Student: This site on a NUDIX domain-containing protein mixes oily side chains, charged groups and exposed strand backbone. How can an antibody Fv satisfy all three?

The target sequence is: MRDVVTAVLKRGDKILLVKRGVLVNTFKEKWSCISGRMESTPLESVLKEIYEETGLSSNQVTLVKEGKVLQARGEHIQFRVHPFLFEVNCSEIRLNWENTEYRWVHPEEIGTYETVPRLRETIESVLNEWDLT

The starting heavy-chain and light-chain sequences are: VH: EVQLVESGGGLVQPGGSLRLSCAASGFGEYSPRFHWVRQAPGKGLEWVASINTNSGSTSYADSVKGRFTISADTSKNTAYLQMNSLRAEDTAVYYCARPAQGNGYYISSMAYWGQGTLVTVSS VL: DIQMTQSPSSLSASVGDRVTITCRASQSIDVIVAWYQQKPGKAPKLLIYSNSKLQSGVPSRFSGSRSGTDFTLTISSLQPEDFATYYCQQFDFRKYIYTFGQGTKVEIK

Backbone model:
């Protein structure tokens, strides 16, 4: 069983999508939310991933919601996904090596992107219409 | 409909122990987080402890660290507060609370409350 | 640690008055605030969460807002059932700590 954290970052009515690079192990060149392996507490892990992948420090984000832990299956590994919703007060993103592009998108537009599997399900586990106002 | 029912309060001497329970029912899509909040007679609200029942993560107010332990039994949808080394200033009504929900849970909020259980610490 | 200073500690008002209660956080960036109403002998009732979101079943005369480190609960036209004590509450997600303000008792003038 492997634990991963996922951050849905919102700014106003948009959320952050990032495009996975060619050097990552899985889902090369697919769009995703900020995600990574849980190495400590879920919150410490997700804040670390946000900083590493976007350059946003913990004082540039505010935790809004914690989501239900989602179960997912790989062929030989089961995953637990720990989703979070954060509000971001800074639009400037500094990507690391893992992602090549980023976009602030309306959730309605997600279908126009080639995404990792179950991205919409993960987003909807922590995001509703009231959060976007 | 949703309910939180606290139990286990009573009279105890200083230095004694009590175990409080909070039974949750009617929460369909579940929230894994329970809070304990107390209110001394005539005083304001004081957060005491929280648990996330899925991860097992806990947090405590400084005033109770080392003396109180929050735990849960997910098969019974019940949270507990083990209170040891009780002091007179622990005298309060103890409430159980859970966050607002809406595709996840608003972690900063306490939307559902029980009616409380009284703990009196007196010689 | 983030501290919440709630003011005033009490106020007197008449039915129909606009009432404003303020909580000031010692730091602005890490704080999300909720507001609660409590009547004697009853559990607290959530009014506002996430600074400004109205809880289901709460009348629209209640509103919440933020300006810098100041968080405000407003009752636009006070009703007889609104005489109660009000609490703000913050969450410090870095430390997983919740803190309530000291309360504001709203009394009939």
């Amino acid at each position: 069983m492997r634990d991963v954290v996922t951050a849905v970052l919102k700014r106003g009515d948009k959320i952050l999508l990032v495009k996975r690079g060619v050097l990552v192990n899985t889902f090369k060149e697919k769009w995703s939310c900020i995600s990574g392996r849980m190495e400590s507490t879920p919150l410490e892990s997700v804040l670390k991933e946000i900083y590493e992948e976007t350059g946003l420090s913990s004082n540039q984000v505010t935790l809004v919601k914690e989501g239900k832990v989602l179960q997912a299956r790989g062929e030989h590994i089961q995953f637990r996904v720990h989703p979070f919703l954060f509000e971001v007060n800074c639009s400037e993103i500094r990507l690391n090596w893992e992602n090549t592009e980023y976009r602030w998108v309306h959730p309605e537009e997600i279908g126009t992107y080639e995404t990792v599997p179950r991205l919409r399900e993960t987003i909807e586990s922590v995001l509703n219409e009231w959060d976007l106002t | 409909e949703v309910q939180l029912v606290e139990s286990g309060g009573g009279l105890v001497q200083p230095g004694g122990s009590l175990r409080l329970s909070c039974a949750a029912s009617g929460f369909g899509e579940y929230s894994p987080r329970f809070h304990w909040v107390r209110q001394a007679p005539g005083k304001g609200l004081e957060w005491v402890a929280s648990i996330n029942t899925n991860s097992g993560s806990t947090s405590y107010a400084d005033s109770v660290k080392g003396r109180f332990t929050i735990s849960a039994d997910t098969s019974k949808n019940t949270a507990y507060l083990q209170m040891n080394s009780l002091r007179a200033e622990d005298t309060a009504v103890y409430y159980c609370a859970r966050p607002a929900q809406g595709n996840g849970y608003y972690i900063s909020s306490m939307a559902y409350w029980g009616q409380g259980t009284l703990v009196t610490v007196s010689s | 640690d983030i501290q919440m200073t709630q003011s005033p500690s009490s106020l007197s008002a008449s039915v129909g008055d606009r009432v404003t209660i303020t909580c000031r956080a010692s730091q602005s960036i890490d704080v999300i605030v909720a507001w609660y109403q409590q009547k004697p002998g009853k559990a607290p009732k959530l009014l506002i969460y996430s600074n400004s979101k109205l809880q289901s079943g709460v009348p629209s005369r209640f509103s919440g807002s933020r300006s810098g480190t100041d968080f405000t609960l407003t009752i636009s036209s006070l009703q007889p059932e609104d005489f109660a004590t009000y609490y703000c509450q913050q969450f410090d997600f870095r430390k997983y700590i919740y803190t309530f303000g000291q309360g504001t008792k709203v009394e009939i003038k």

Tutor: It has to match both shape and polarity. All structures and outcomes here are computed, with no affinity measured. Numbering runs sequentially along each chain, and each step is compared with the best design so far.

Student: What happens with light-chain arginine 94 to phenylalanine?

Tutor: Predicted binding is much weaker. This CDR-L3 arginine hydrogen-bonds to the side chain and backbone of target Ser58 and rests against Asn59. Phenylalanine cannot donate those bonds, a plausible cause, though the variant has no reliable modelled placement.

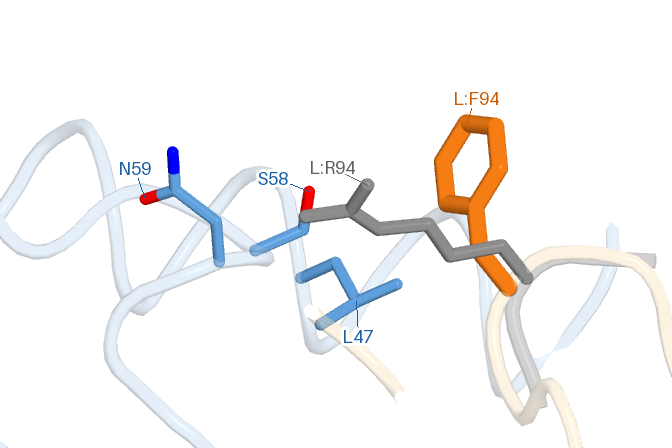
Light-chain arginine 94 to phenylalanine near target Ser58 and Asn59, with the old side chain gray, the new one orange and target residues blue. Throughout, dashed lines are the polar contacts of just the one model drawn; the discussion ignores those that don't recur across predictions.

Student: And next door, light-chain phenylalanine 93 to tyrosine?

Tutor: That is computed to be unfavorable. Phenylalanine lies against target Leu47, Val61, Thr62 and Leu63. Tyrosine trades Val61 and Thr62 for Leu43, and heavy-chain Arg33 and Asn52 lose their bonds to target Glu66. The hydroxyl may fit this largely oily patch poorly.

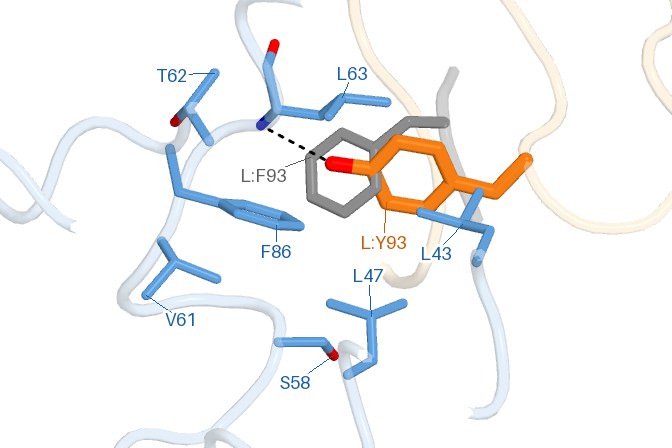
Light-chain phenylalanine 93 to tyrosine amid target Leu43, Leu47, Val61 and Leu63.

Student: What about heavy-chain glycine 104 to tyrosine?

Tutor: Predicted affinity decreases sharply. This CDR-H3 glycine makes a backbone hydrogen bond with target Ser125. A ring could crowd that close approach or distort the loop, but the variant's position is too uncertain to tell.

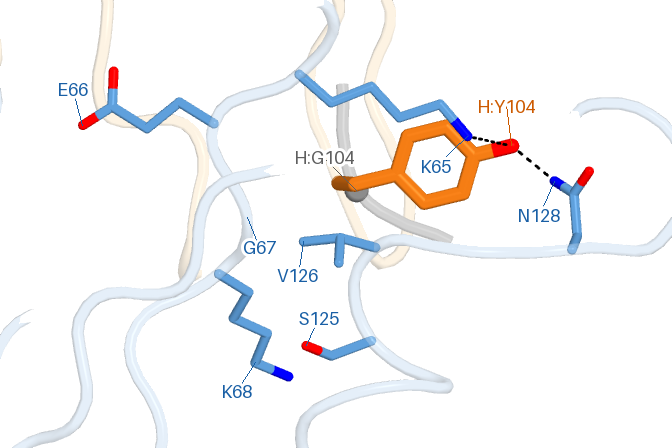
Heavy-chain glycine 104 to tyrosine near target Lys65, Ser125 and Asn128.

Student: Heavy-chain asparagine 52 to aspartate?

Tutor: Expect a far weaker binder. In CDR-H2, the asparagine hydrogen-bonds to target Glu66. Aspartate removes the donor and would put one negative charge beside another. Repulsion is only an inference, since no dependable complex emerges.

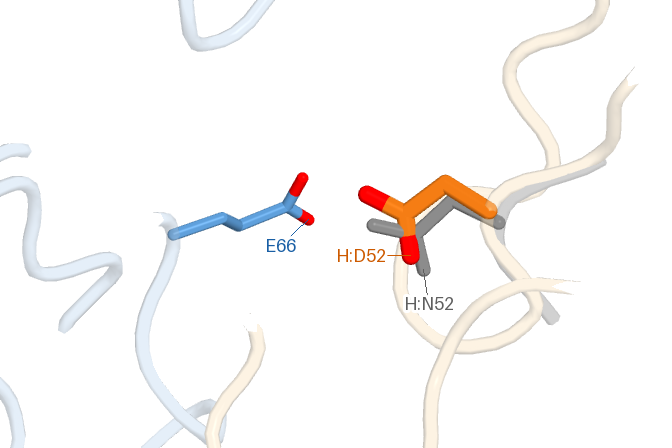
Heavy-chain asparagine 52 to aspartate beside target Glu66, with the variant laid onto the earlier design's pose.

Student: How does light-chain arginine 94 to tyrosine fare?

Tutor: It is computed to be strongly unfavorable, and the docking is unresolved. A hydroxyl on a rigid ring apparently cannot substitute for arginine's flexible, charged reach toward target Ser58. The starting design stays.

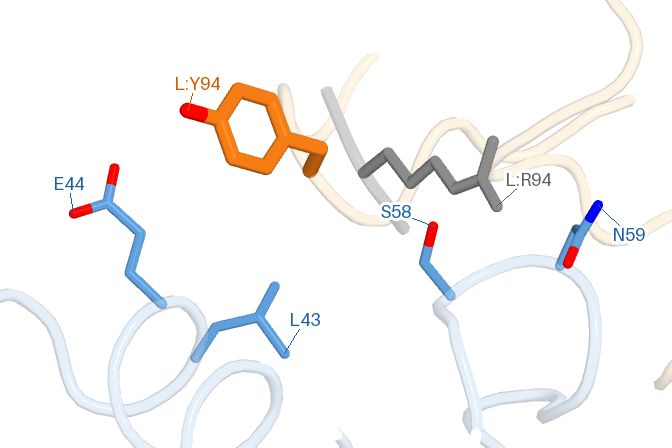
Light-chain arginine 94 to tyrosine near target Ser58 and Asn59.

Student: What about light-chain isoleucine 32 to histidine?

Tutor: Predicted binding is stronger, and this becomes the best design so far. Both residues touch target Thr62 from CDR-L1, while heavy-chain Tyr105 gains a hydrogen bond to target Glu66. A polar ring may suit threonine, but the local contacts do not explain the gain.

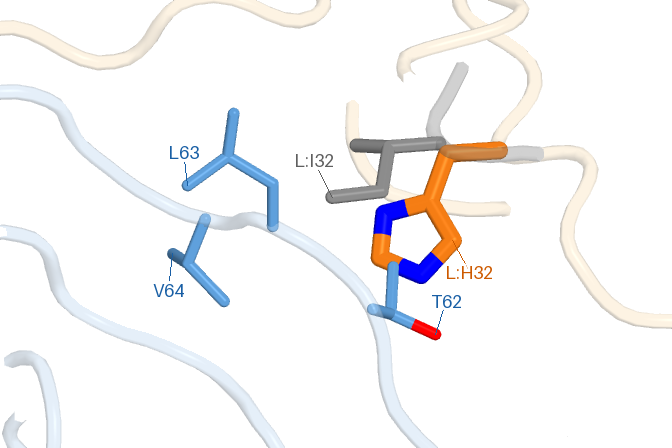
Light-chain isoleucine 32 to histidine beside target Thr62, Leu63 and Val64.

Student: With that histidine, light-chain phenylalanine 93 to tryptophan?

Tutor: Predicted affinity decreases. Tryptophan keeps phenylalanine's partners and reaches target Phe86, but light-chain Arg94 no longer rests against target Ser58. The larger ring may displace its neighbor.

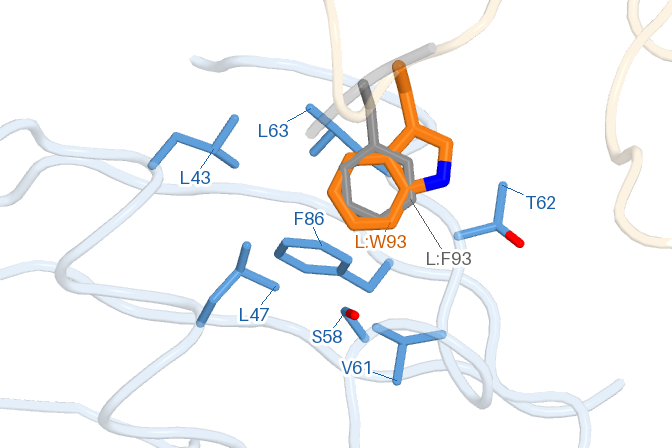
Light-chain phenylalanine 93 to tryptophan amid target Leu47, Val61, Leu63 and Phe86.

Student: And light-chain phenylalanine 93 to tyrosine on this background?

Tutor: The variant is expected to be a much weaker binder. The ring leaves target Val61, Thr62 and Leu63, touching only Leu43 and Leu47. Heavy-chain Asn52 and Ile107 lose hydrogen bonds to target Glu66 and Val64, suggesting a wider shift.

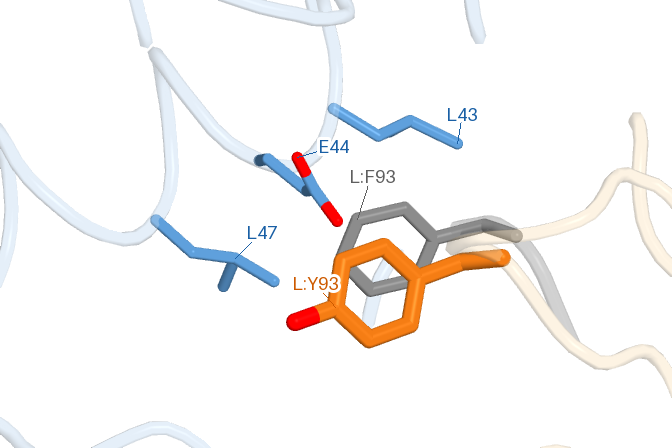
Light-chain phenylalanine 93 to tyrosine near target Leu43 and Leu47, with the old binder laid onto the new pose.

Student: What does heavy-chain isoleucine 107 to leucine do?

Tutor: Predicted binding becomes far weaker. Both CDR-H3 side chains touch target Leu63 and Glu66, but leucine loses the backbone hydrogen bond with Val64. Isoleucine branches at its beta carbon, which favors an extended backbone and may help it pair with this strand.

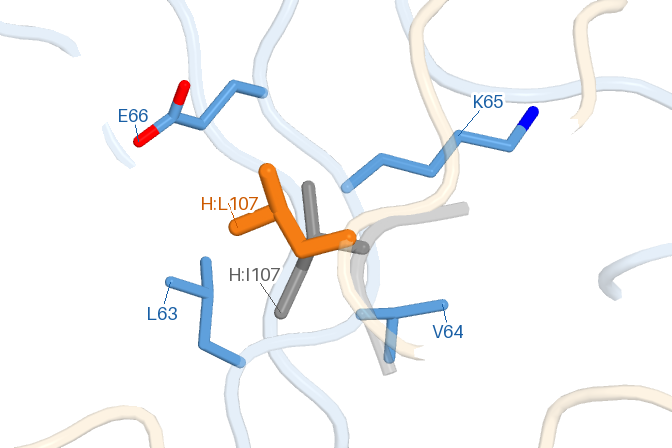
Heavy-chain isoleucine 107 to leucine along target Leu63 through Glu66.

Student: And heavy-chain isoleucine 107 to valine?

Tutor: This is computed to be favorable, so valine carries forward. It keeps the backbone bond and adds contact with target Val64 and Lys65, although heavy-chain Tyr106 loses its hydrogen bond to Lys65. A smaller beta-branched residue probably sits more snugly against the strand.

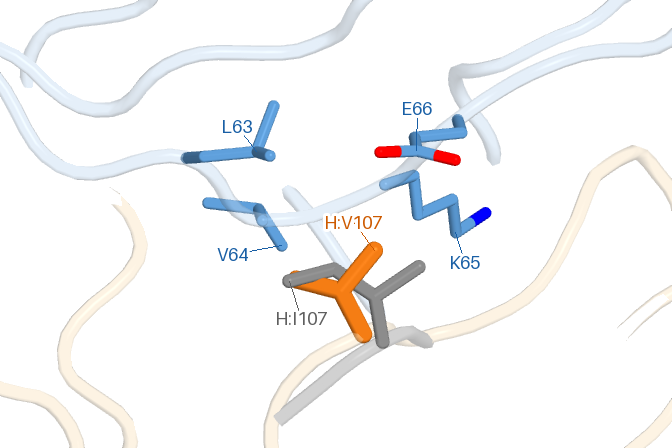
Heavy-chain isoleucine 107 to valine along target Leu63 through Glu66.

Student: Light-chain phenylalanine 93 to glycine?

Tutor: Predicted affinity decreases greatly. The ring, here also reaching target Phe86, gives way to faint contact with Leu43 and Leu63. The oily patch presumably needs covering.

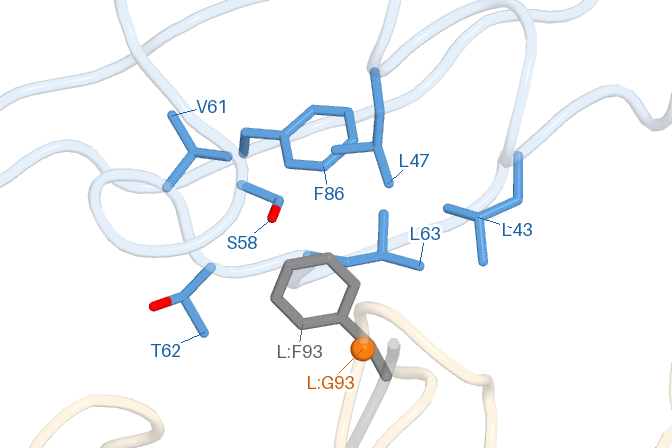
Light-chain phenylalanine 93 to glycine near target Leu43, Leu47, Leu63 and Phe86.

Student: What about heavy-chain asparagine 54 to aspartate?

Tutor: The result is expected to be a stronger binder and is kept. By now this CDR-H2 asparagine has no consistent target contact, whereas aspartate touches Val69. Light-chain His32 gains contact with target Val64, and light-chain Lys53 a hydrogen bond to target Thr133. Nearby target Lys68 might welcome negative charge, but no salt bridge appears.

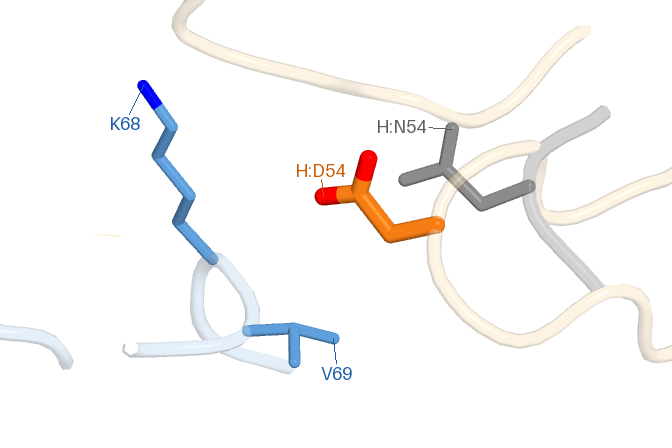
Heavy-chain asparagine 54 to aspartate near target Lys68 and Val69.

Student: Light-chain tyrosine 96 to leucine?

Tutor: Predicted binding is essentially unchanged, so tyrosine stays. This CDR-L3 tyrosine touches target Leu43 and hydrogen-bonds to Glu66, while leucine merely grazes Leu43. The contacts do not explain why that costs so little.

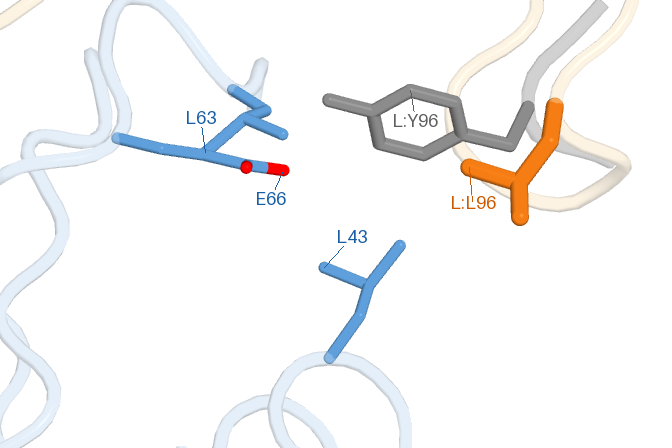
Light-chain tyrosine 96 to leucine near target Leu43, Leu63 and Glu66.

Student: How about heavy-chain valine 107 to methionine?

Tutor: That is computed to be very unfavorable. The backbone bond with target Val64 survives, but the close fit against it goes, and light-chain Tyr96 no longer rests on target Glu66. The bond alone seems insufficient without a compact, beta-branched side chain.

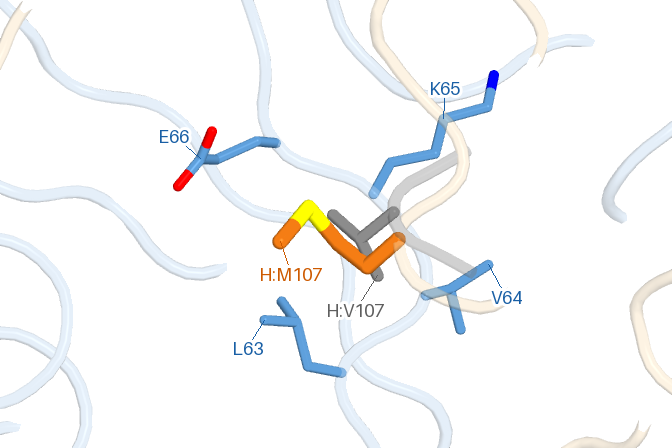
Heavy-chain valine 107 to methionine along target Leu63 through Glu66.

Student: Light-chain arginine 94 to tryptophan?

Tutor: Predicted affinity decreases steeply. Tryptophan touches target Leu47 and Ser58 but forfeits arginine's hydrogen bonds to Ser58 and Asn59. Heavy-chain residues 103 to 105 also lose bonds to the target's backbone. Oily contact seems a poor exchange for polar anchoring.

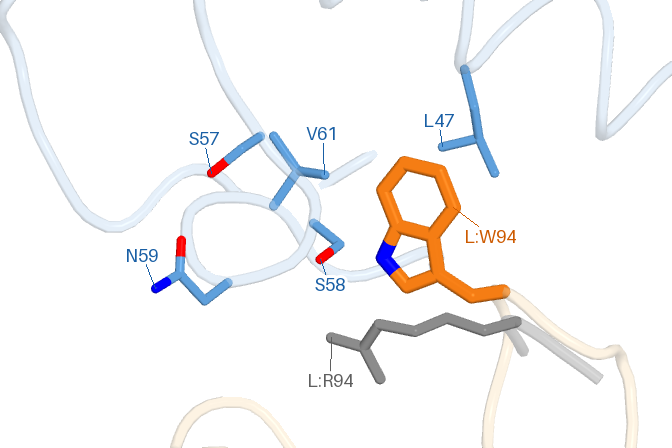
Light-chain arginine 94 to tryptophan near target Leu47, Ser58 and Asn59.

Student: With the accumulated replacements, what does light-chain phenylalanine 93 to tyrosine give?

Tutor: Predicted binding is weaker. Tyrosine retains phenylalanine's partners and adds hydrogen bonds to the backbone of target Ser58 and Val61, while light-chain His32 loses target Val64. Those bonds may not repay the cost of burying a hydroxyl.

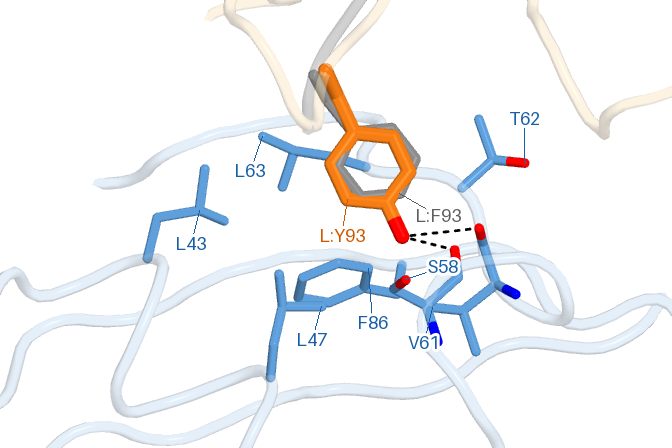
Light-chain phenylalanine 93 to tyrosine amid target Leu47, Ser58, Val61 and Leu63.

Student: And light-chain tyrosine 96 to phenylalanine?

Tutor: It is computed to be unfavorable. The hydrogen bond to target Glu66 disappears, and the ring only brushes Leu43, Leu63 and Glu66. Leucine lacks that bond too, so the cause may lie elsewhere: light-chain His32 loses target Val64, and light-chain Lys53 loses contacts with target Trp130 and Thr133.

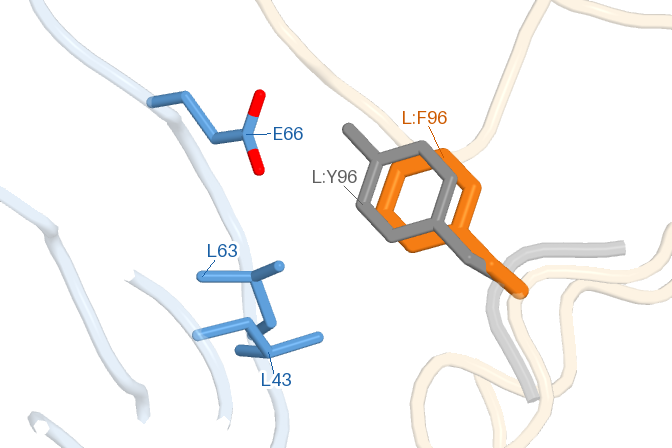
Light-chain tyrosine 96 to phenylalanine near target Leu43, Leu63 and Glu66.

Student: Which design comes out best overall?

Tutor: The one combining light-chain isoleucine 32 to histidine, heavy-chain isoleucine 107 to valine and heavy-chain asparagine 54 to aspartate. Its predicted binding is far stronger than the start's, with a confidently modelled interface.

Its sequences are: VH: EVQLVESGGGLVQPGGSLRLSCAASGFGEYSPRFHWVRQAPGKGLEWVASINTDSGSTSYADSVKGRFTISADTSKNTAYLQMNSLRAEDTAVYYCARPAQGNGYYVSSMAYWGQGTLVTVSS VL: DIQMTQSPSSLSASVGDRVTITCRASQSIDVHVAWYQQKPGKAPKLLIYSNSKLQSGVPSRFSGSRSGTDFTLTISSLQPEDFATYYCQQFDFRKYIYTFGQGTKVEIK

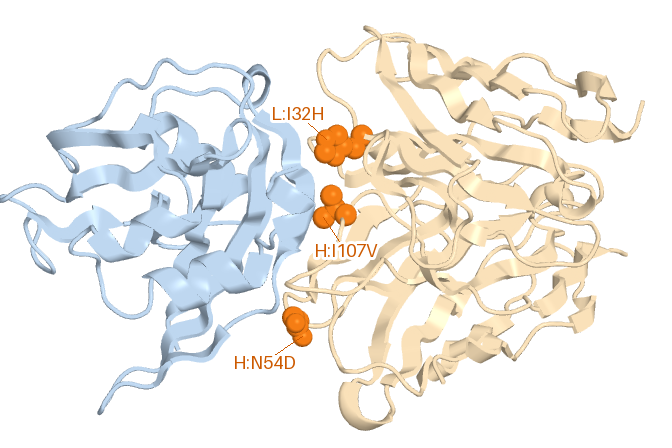
The whole final complex, with the target pale blue, the binder pale orange and side chains that differ from the start as orange spheres.

Student: So what does this target want from a binder?

Tutor: The predictions favor a CDR-H3 that meets the target's backbone closely, with heavy-chain Gly104 at Ser125, heavy-chain Tyr105 at Glu66 and a small, beta-branched heavy-chain Val107 at Val64. Target Glu66 takes a salt bridge from heavy-chain Arg33 and a hydrogen bond from heavy-chain Asn52.

They also favor light-chain Phe93 on the oily patch around target Leu47 and Leu63, and light-chain Arg94 donating hydrogen bonds to target Ser58 and Asn59. Light-chain His32 and heavy-chain Asp54 help for less certain reasons, and light-chain 96 accepts tyrosine or leucine.

On the heavy-chain side, the predictions argue against aspartate at 52, bulk at 104 and leucine or methionine at 107. On the light-chain side, they discourage enlarging, hydroxylating or removing the ring at 93, aromatics at 94 and phenylalanine at 96.